The target was a lactoferrin binding protein from Campylobacter, possibly just one domain of it. Its site was mostly helical, with a greasy, methionine-rich surface bordered by charged side chains.

Target sequence: MKKSLLFVALCAFAGQLAAAEMPAACEEYKKVSYDFIDSMAKQAQAQGKKDFDVAATKKEFEADYASIKKMSKEEQESTCNQGIAEVKELENMLKMMGSIK

Starting antibody Fv, numbered sequentially along each chain: VH: QVQLVQSGAEVKKPGESLKISCKGSGYSSLNKYIGWVRQKPGKGLEWVGIIYLNDGAARYSPSFQGLVTFSADKSSSTAYLQWSSLQASDTAIYYCARAVPFFDDITLQVWGQGTTVTVSS VL: QSVLTQPPSASGTPGQRVTISCSGGSSNIGGNNVNWYQQLPATAPKLLIYNNKGRPSGVSDRFSGSKSGTSASLAISGLQSVDEADYFCAASESSSDAVLFGGGTKLTVL

The predicted pose of the binder on its target:
């Protein structure tokens, strides 16, 4: 009868979820995200739109990035690669806006 | 890839309340706006409004002001659209879309599959 | 609330080029960028063209957009039966917190 042994082994590890270091994809995700936020600020300035708050936007990014740090390495890498792809799409959209006006 | 999954179809009577959901799958840290669009049977697309997931700030089309309420759950990346008292004229498909509000322009980048709401006696 | 004006229908045969017009005014198309959405039968809309002429990744270069003054145009070259859909233009309205859609154009491929 083996049912009791399976329940005991799984409860002990909740306190060890913090990742010591982030995958390279997450470093790139942070870099491209900051570069995009700065590009949005330059575009806003060029169009006379003064309401874009660079510091607040970077602060929101850091909060979301902190939640990624709580994931497993596999989830971090997958999540950060998805983020990179999203930022590249947003960059393309931003470039088209500038060229039209 | 980011996807939006909406709650299932609803059949309601006039006067009933309803809350439908739009949940983002995949990760998105820089674009947290959800737009809502109505399409009545056999008709075109109508703007309902937009909500920011992080703080729940909402802006409604003048045609919908006071008729619907947006809300959001930041931790689950879920936006909600609700009515306190449905009318037969609310019968429609309701889409959510991830909105990209580059300054004055709003682009609906990714669309949910829609929630069909039927309101009849 | 005003809507953008589109022809209610358009048609073409496979291989042809078809254009769909979208008319507005100075407070919407004249001052703001135009997006186009494709709605295949019984499906959700999808973004086809953004910022007057931009194509999202995954959208064929057979689709192109343009804007002049208070009018915009969607062109579909090399028409295919899978292009049979409803097409909607959209632009923000500067005088309100609204996105205006066109009434939609049903494209039939003959």
């Amino acid at each position: 009868m083996k049912k009791s042994l399976l329940f005991v082994a799984l409860c002990a590890f909740a306190g060890q979820l913090a990742a010591a270091e982030m995958p390279a994809a997450c470093e790139e995700y942070k870099k491209v995200s900051y570069d995009f936020i700065d590009s949005m600020a330059k575009q806003a300035q060029a169009q006379g739109k003064k309401d874009f708050d660079v510091a607040a936007t970077k602060k929101e990014f850091e909060a979301d990035y902190a939640s990624i740090k709580k994931m497993s390495k596999e989830e971090q890498e997958s999540t950060c690669n998805q983020g990179i792809a999203e930022v590249k799409e947003l960059e393309n959209m931003l470039k088209m806006m500038g060229s039209i006006k | 890839q980011v996807q939006l999954v909406q709650s299932g179809a609803e059949v309601k009577k006039p006067g009933e309340s309803l809350k439908i959901s739009c949940k983002g799958s995949g990760y998105s840290s820089l674009n947290k706006y959800i737009g809502w669009v109505r399409q009545k049977p056999g008709k075109g697309l109508e703007w309902v409004g937009i909500i920011y997931l992080n703080d729940g700030a909402a802006r409604y089309s003048p045609s919908f002001q006071g008729l619907v309420t947006f809300s959001a759950d930041k931790s689950s990346s879920t936006a909600y659209l609700q009515w306190s008292s449905l009318q037969a004229s609310d019968t429609a498909i309701y889409y959510c879309a991830r909105a990209v509000p580059f300054f004055d322009d709003i682009t609906l980048q990714v669309w949910g599959q829609g929630t069909t709401v039927t309101v009849s006696s | 609330q005003s809507v953008l004006t589109q022809p209610p229908s358009a048609s073409g045969t496979p291989g042809q080029r078809v254009t769909i017009s979208c008319s507005g005014g100075s407070s919407n198309i004249g001052g703001n960028n135009v997006n186009w959405y494709q709605q295949l039968p019984a499906t959700a809309p999808k973004l086809l063209i953004y910022n007057n002429k931009g194509r999202p990744s995954g959208v064929s270069d057979r689709f192109s957009g343009s804007k002049s003054g208070t009018s915009a145009s969607l062109a579909i070259s090399g028409l295919q039966s899978v292009d049979e859909a409803d097409y909607f233009c959209a632009a923000s309205e500067s005088s309100s917190d609204a996105v205006l859609f066109g009434g939609g154009t049903k494209l039939t491929v003959l």

All structures and binding outcomes here were computed from models, and none was measured. Each variant was built on the template, the best design up to that point, and compared with it.

With heavy-chain Y27H/T107L, the predicted association seemed to hold. Tyr27, in CDR-H1, had lain against target Tyr29, Ile68 and Thr79 and hydrogen-bonded to the Asp64 backbone. The smaller histidine lost Tyr29 and that bond but rested on the others, while Leu107 met target Met93 as threonine had. The template stayed.

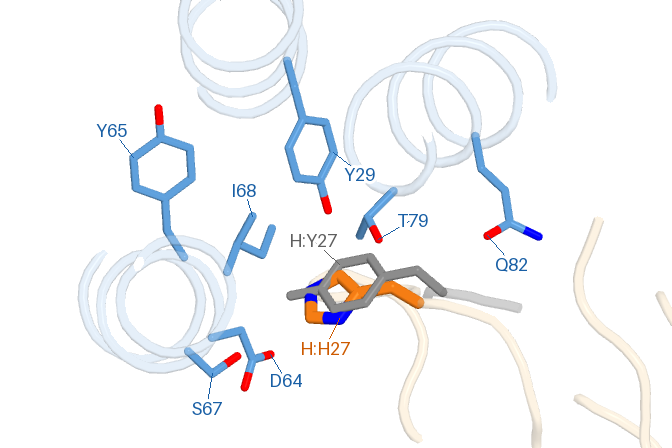
Heavy-chain Y27H near target Tyr29, Asp64, Ile68 and Thr79, with the old side chain gray, the new one orange and target residues blue. Each close-up shows one of several predicted models, with close polar atoms joined by dashes; the text follows the consensus of the predictions, so the two can differ.

When heavy-chain N54Y/F102L and light-chain G31Y/G54K were applied, binding was predicted to weaken greatly. No reliable pose emerged. Phe102, in CDR-H3, had sat among target Phe36, Met40, Leu90, Met93, Leu94 and Met97, whereas the other replaced residues only grazed the target. Losing its ring was a plausible but unproven cause.

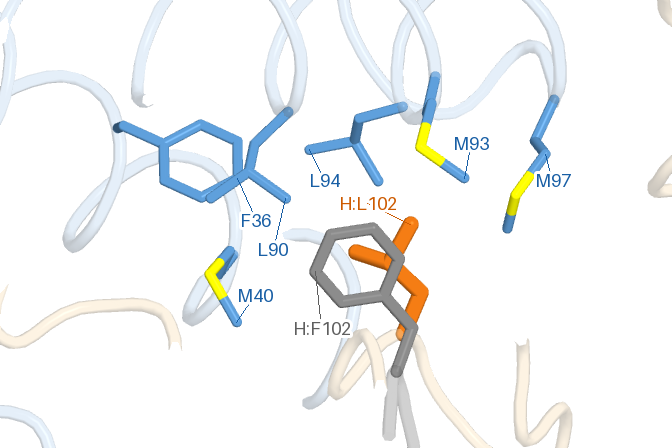
Heavy-chain F102L among target Phe36, Met40, Leu90, Met93, Leu94 and Met97.

Predicted binding after heavy-chain Y27Q and light-chain Y50N/K53W/S57R was reduced. Gln27 kept Thr79 and made a backbone hydrogen bond to Glu86, but left the target's Tyr29 and Ile68. Light-chain Tyr50 had covered target Met93 and Met96, and asparagine scarcely reached Met93. Trp53 moved over to target Met97 and Gly98, and Arg57 formed a salt bridge with target Glu89. The new polar contacts apparently did not repay the lost packing.

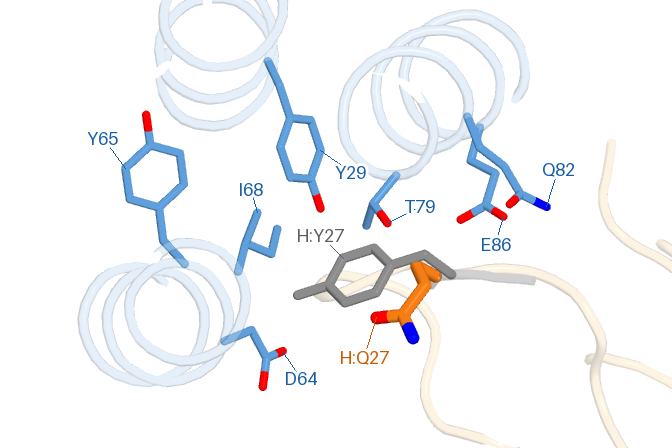
Heavy-chain Y27Q near target Tyr29, Ile68, Thr79 and Glu86.

Against the template, heavy-chain S28L/D105S was predicted to bind more strongly, and it became the new template. Both positions actually loosened their contacts, Leu28 with target Glu86 and Ser105 with target Met97. Nearby, heavy-chain Leu30 gained target Phe61, and Ser29 moved its hydrogen bond from target Tyr29 to Glu86. A resettled CDR-H1, or the removal of a charge beside methionine, may have helped.

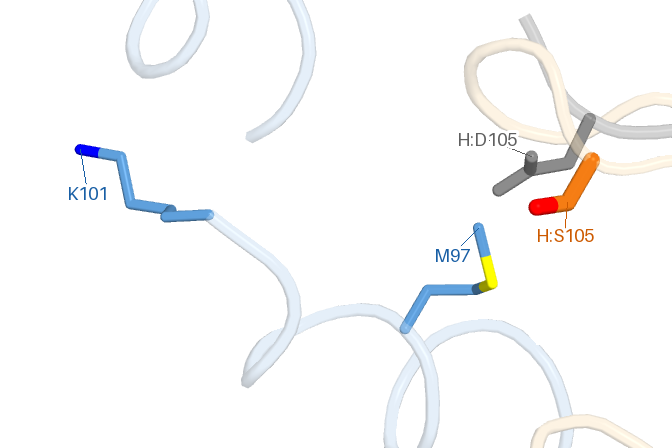
Heavy-chain D105S near target Met97 and Lys101.

With heavy-chain F102V/F103L and light-chain Y50H/S57D, the modelled complex seemed more loosely bound. Val102 reached only Met97 of the target's hydrophobic pocket. Leu103 kept target Gln43 and Ala44 and gained Met97, but gave up Met40 and Gln47. His50 preserved the methionine contacts of tyrosine, while Asp57 replaced a hydrogen bond to target Glu89 with a like charge. Both poorer filling and repulsion could have contributed.

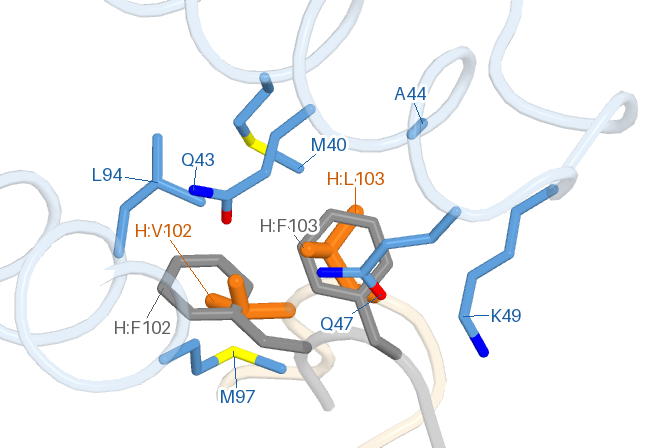
Heavy-chain F102V/F103L near target Met40, Gln43, Ala44, Gln47 and Met97.

With heavy-chain P101Y, the predicted association seemed to improve, and the change was carried forward. Neither residue touched the target consistently, and heavy-chain Ser29 even lost some interactions, so contacts did not explain the gain. Replacing a rigid proline may have let CDR-H3 present the neighbouring phenylalanines better.

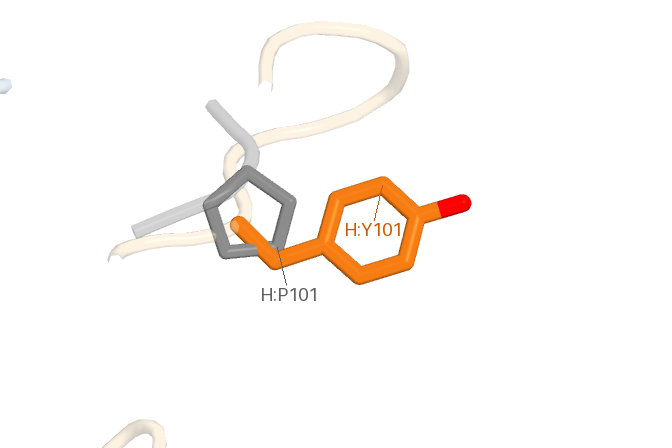
Heavy-chain P101Y, with no target residue close enough to be drawn.

When heavy-chain S29A/R98E was applied, binding was expected to weaken. In this template, Ser29 lay against target Glu86, and Arg98, at the base of CDR-H3, formed a salt bridge with it. Ala29 merely brushed target Tyr29 and Asp64, and Glu98 made no lasting contact. Reversing the charge beside an acid was the likelier culprit.

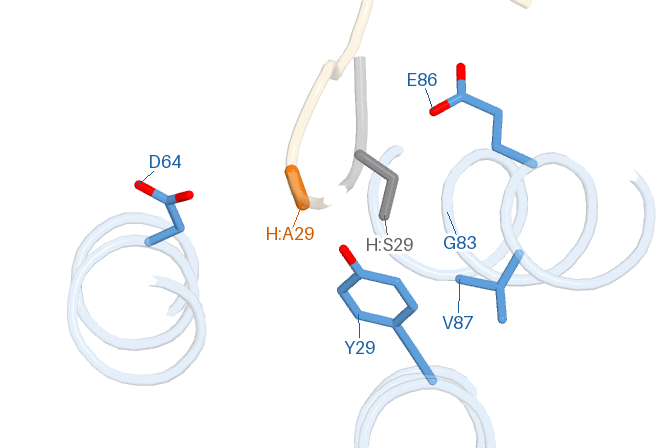
Heavy-chain S29A near target Tyr29, Asp64 and Glu86.

Predicted binding after heavy-chain S29W/F102W and light-chain N51Y/G54V was reduced. Trp102 kept the partners of phenylalanine, and Val54 settled on target Met96. Trp29 spread over target Ser33, Ile37, Thr57, Phe61 and Asp64, but heavy-chain Leu30 lost Ser33 and Ile37. Tyr51 added packing while forfeiting a hydrogen bond to the target's Met93 backbone. The extra bulk seemed to displace existing interactions.

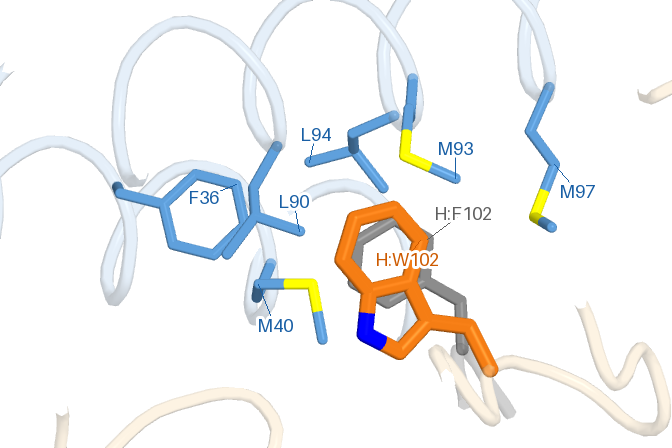
Heavy-chain F102W among target Phe36, Met40, Leu90, Met93, Leu94 and Met97.

Compared with the template, heavy-chain R98H was predicted to be weaker. Histidine, shorter and mostly uncharged, hardly reached target Glu86, and a regained hydrogen bond from heavy-chain Ser29 did not compensate. Because this change came alone, it supported the inference that arginine's reach and charge mattered here.

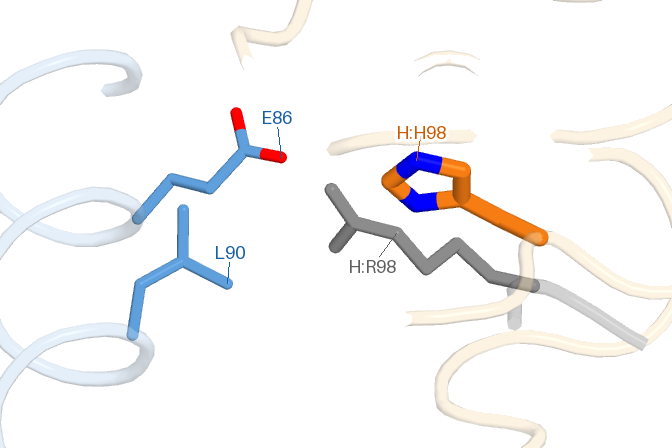
Heavy-chain R98H near target Glu86 and Leu90.

With heavy-chain L30I and light-chain G31E, the modelled complex seemed about as tightly bound, and the template stayed. Isoleucine lost target Ser33 but kept Phe36, Ile37 and Phe61, suggesting that either aliphatic shape suited this patch. Glu31, like glycine, only skimmed target Lys101 and formed no salt bridge.

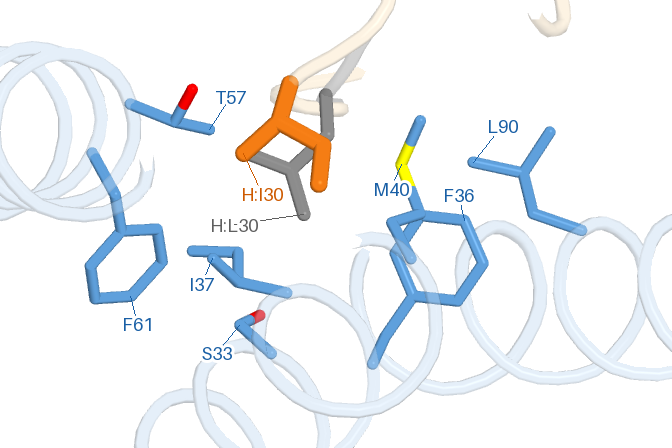
Heavy-chain L30I near target Ser33, Phe36, Ile37 and Phe61.

With heavy-chain N31A/Y33F/S105N and light-chain K53R, the predicted association seemed to hold. Ala31 lost a faint contact with target Met40, and position 33 remained clear of the target. Asn105 and Arg53 lay on target Met97 and Met96, as their predecessors had. These mostly conservative changes were not kept.

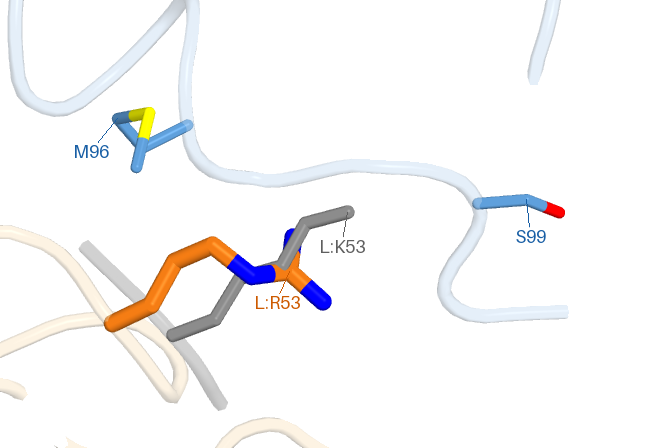
Light-chain K53R near target Met96 and Ser99.

When heavy-chain N31T/V100D/F102T and light-chain G54E were applied, binding was predicted to weaken sharply. The model could not place the antibody reliably. Val100 had rested on target Leu90 and Met93, beside Phe102, while the other replaced residues had been peripheral. An acid and a small polar residue there would probably pay to shed water and gain little from the greasy surface.

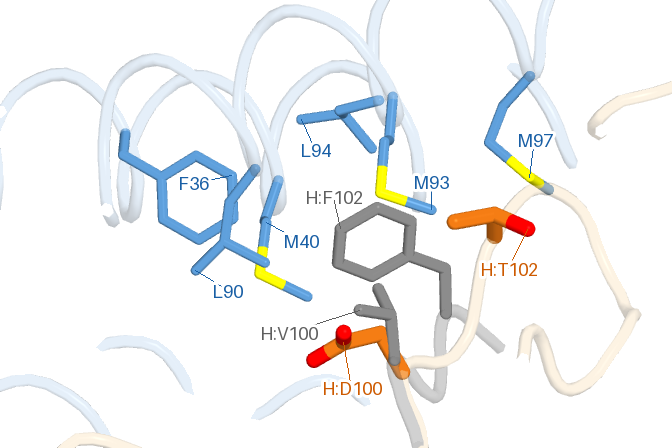
Heavy-chain V100D/F102T, laid onto the template's pose, near target Phe36, Met40, Leu90 and Met93.

Predicted binding after heavy-chain F102R and light-chain Y50I was reduced. Arginine retained only target Met40 and Leu94, although Ile50 kept Met93 and Met96 and added Met97. The pose shifted, and light-chain Asn51 lost its bond to the target backbone. The pocket seemed ill suited to a charge.

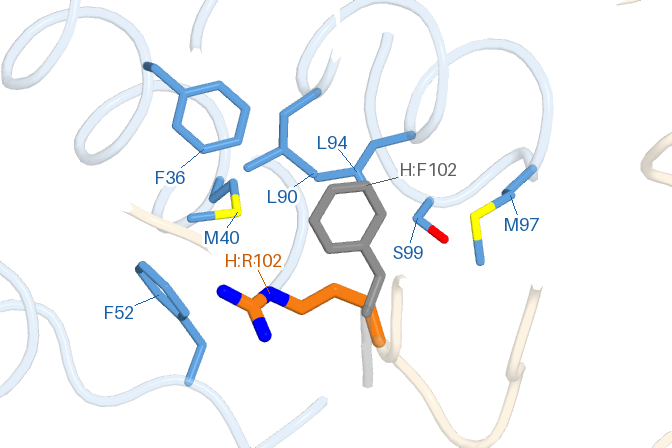
Heavy-chain F102R near target Phe36, Met40, Leu90, Leu94 and Met97.

Against the template, heavy-chain S29T/F102Q was predicted to be far weaker. Thr29 left target Glu86, and Gln102 held only Met40. A neutral polar side chain thus appeared no better at filling the pocket, though the change at position 29 may have shared the blame.

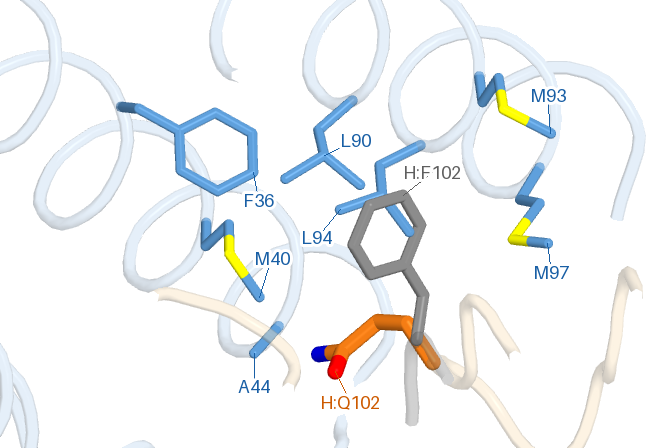
Heavy-chain F102Q near target Phe36, Met40, Leu90, Met93, Leu94 and Met97.

With heavy-chain S29P/N31Q/A57V and light-chain S96G, the modelled complex seemed more tightly bound, and this became the template. Pro29 stayed against target Glu86 and may have stiffened CDR-H1. Where Asn31 had grazed target Met40, the longer glutamine rested on Leu90. Positions 57 and 96 had no stable target contact before or after. No single change could be credited.

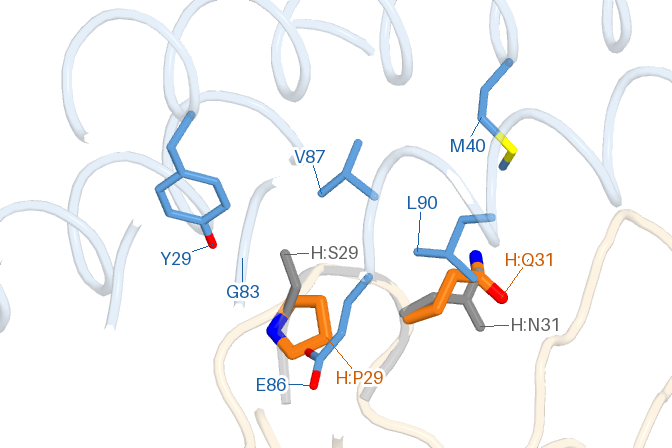
Heavy-chain S29P/N31Q near target Met40, Glu86 and Leu90.

With heavy-chain N54D, the predicted association seemed to hold, and the template stayed. Asn54, in CDR-H2, had hydrogen-bonded to target Glu60, whereas aspartate put a like charge near Glu60 and Asp64. The contacts did not explain why this cost so little, though water may have screened the charges.

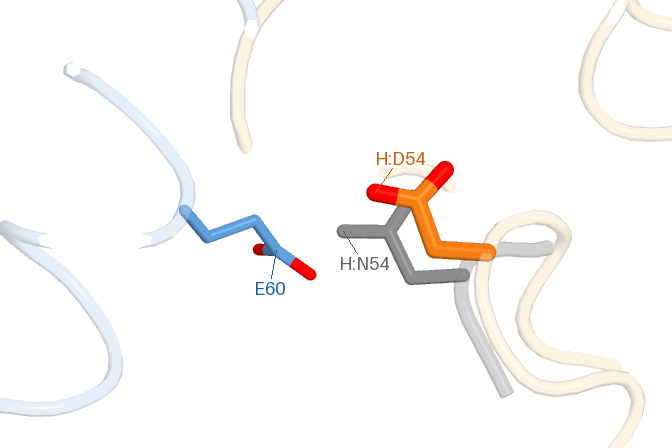
Heavy-chain N54D beside target Glu60.

The best design overall carried heavy-chain S28L/S29P/N31Q/A57V/P101Y/D105S and light-chain S96G. It was predicted to bind far better than the starting antibody, with a confidently modelled interface.

Final sequence: VH: QVQLVQSGAEVKKPGESLKISCKGSGYLPLQKYIGWVRQKPGKGLEWVGIIYLNDGVARYSPSFQGLVTFSADKSSSTAYLQWSSLQASDTAIYYCARAVYFFDSITLQVWGQGTTVTVSS VL: QSVLTQPPSASGTPGQRVTISCSGGSSNIGGNNVNWYQQLPATAPKLLIYNNKGRPSGVSDRFSGSKSGTSASLAISGLQSVDEADYFCAASESSGDAVLFGGGTKLTVL

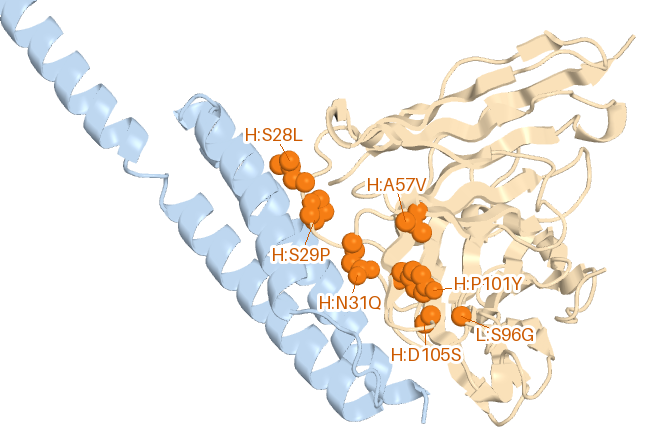
The whole final complex, with the target pale blue, the binder pale orange and side chains that differ from the start as orange spheres.

Above all, the predictions favored hydrophobic cover for the target's methionine-rich surface. Heavy-chain Phe102 filled the pocket around Phe36, Met40, Met93, Leu94 and Met97, flanked by Val100 and Phe103. Every variant replacing it fared worse, although each carried other changes too. Leucine or isoleucine at heavy-chain position 30 suited target Phe36, Ile37 and Phe61. Light-chain Tyr50 covered target Met93 and Met96, with Asn51 bonding to the backbone beside it.

Around this core, the favored designs offered complementary polar groups: heavy-chain Lys32 for target Asp64, Asp104 for Lys49, Tyr52 for Glu60, and light-chain Ser57 for Glu89. Arginine was preferred at heavy-chain position 98, although its bridge to Glu86 was not among the final model's contacts. The predictions also favored tyrosine over proline at heavy-chain position 101, without any steady contact. They argued against small, polar or charged residues in the central pocket, and against bulk that displaced well-placed neighbours.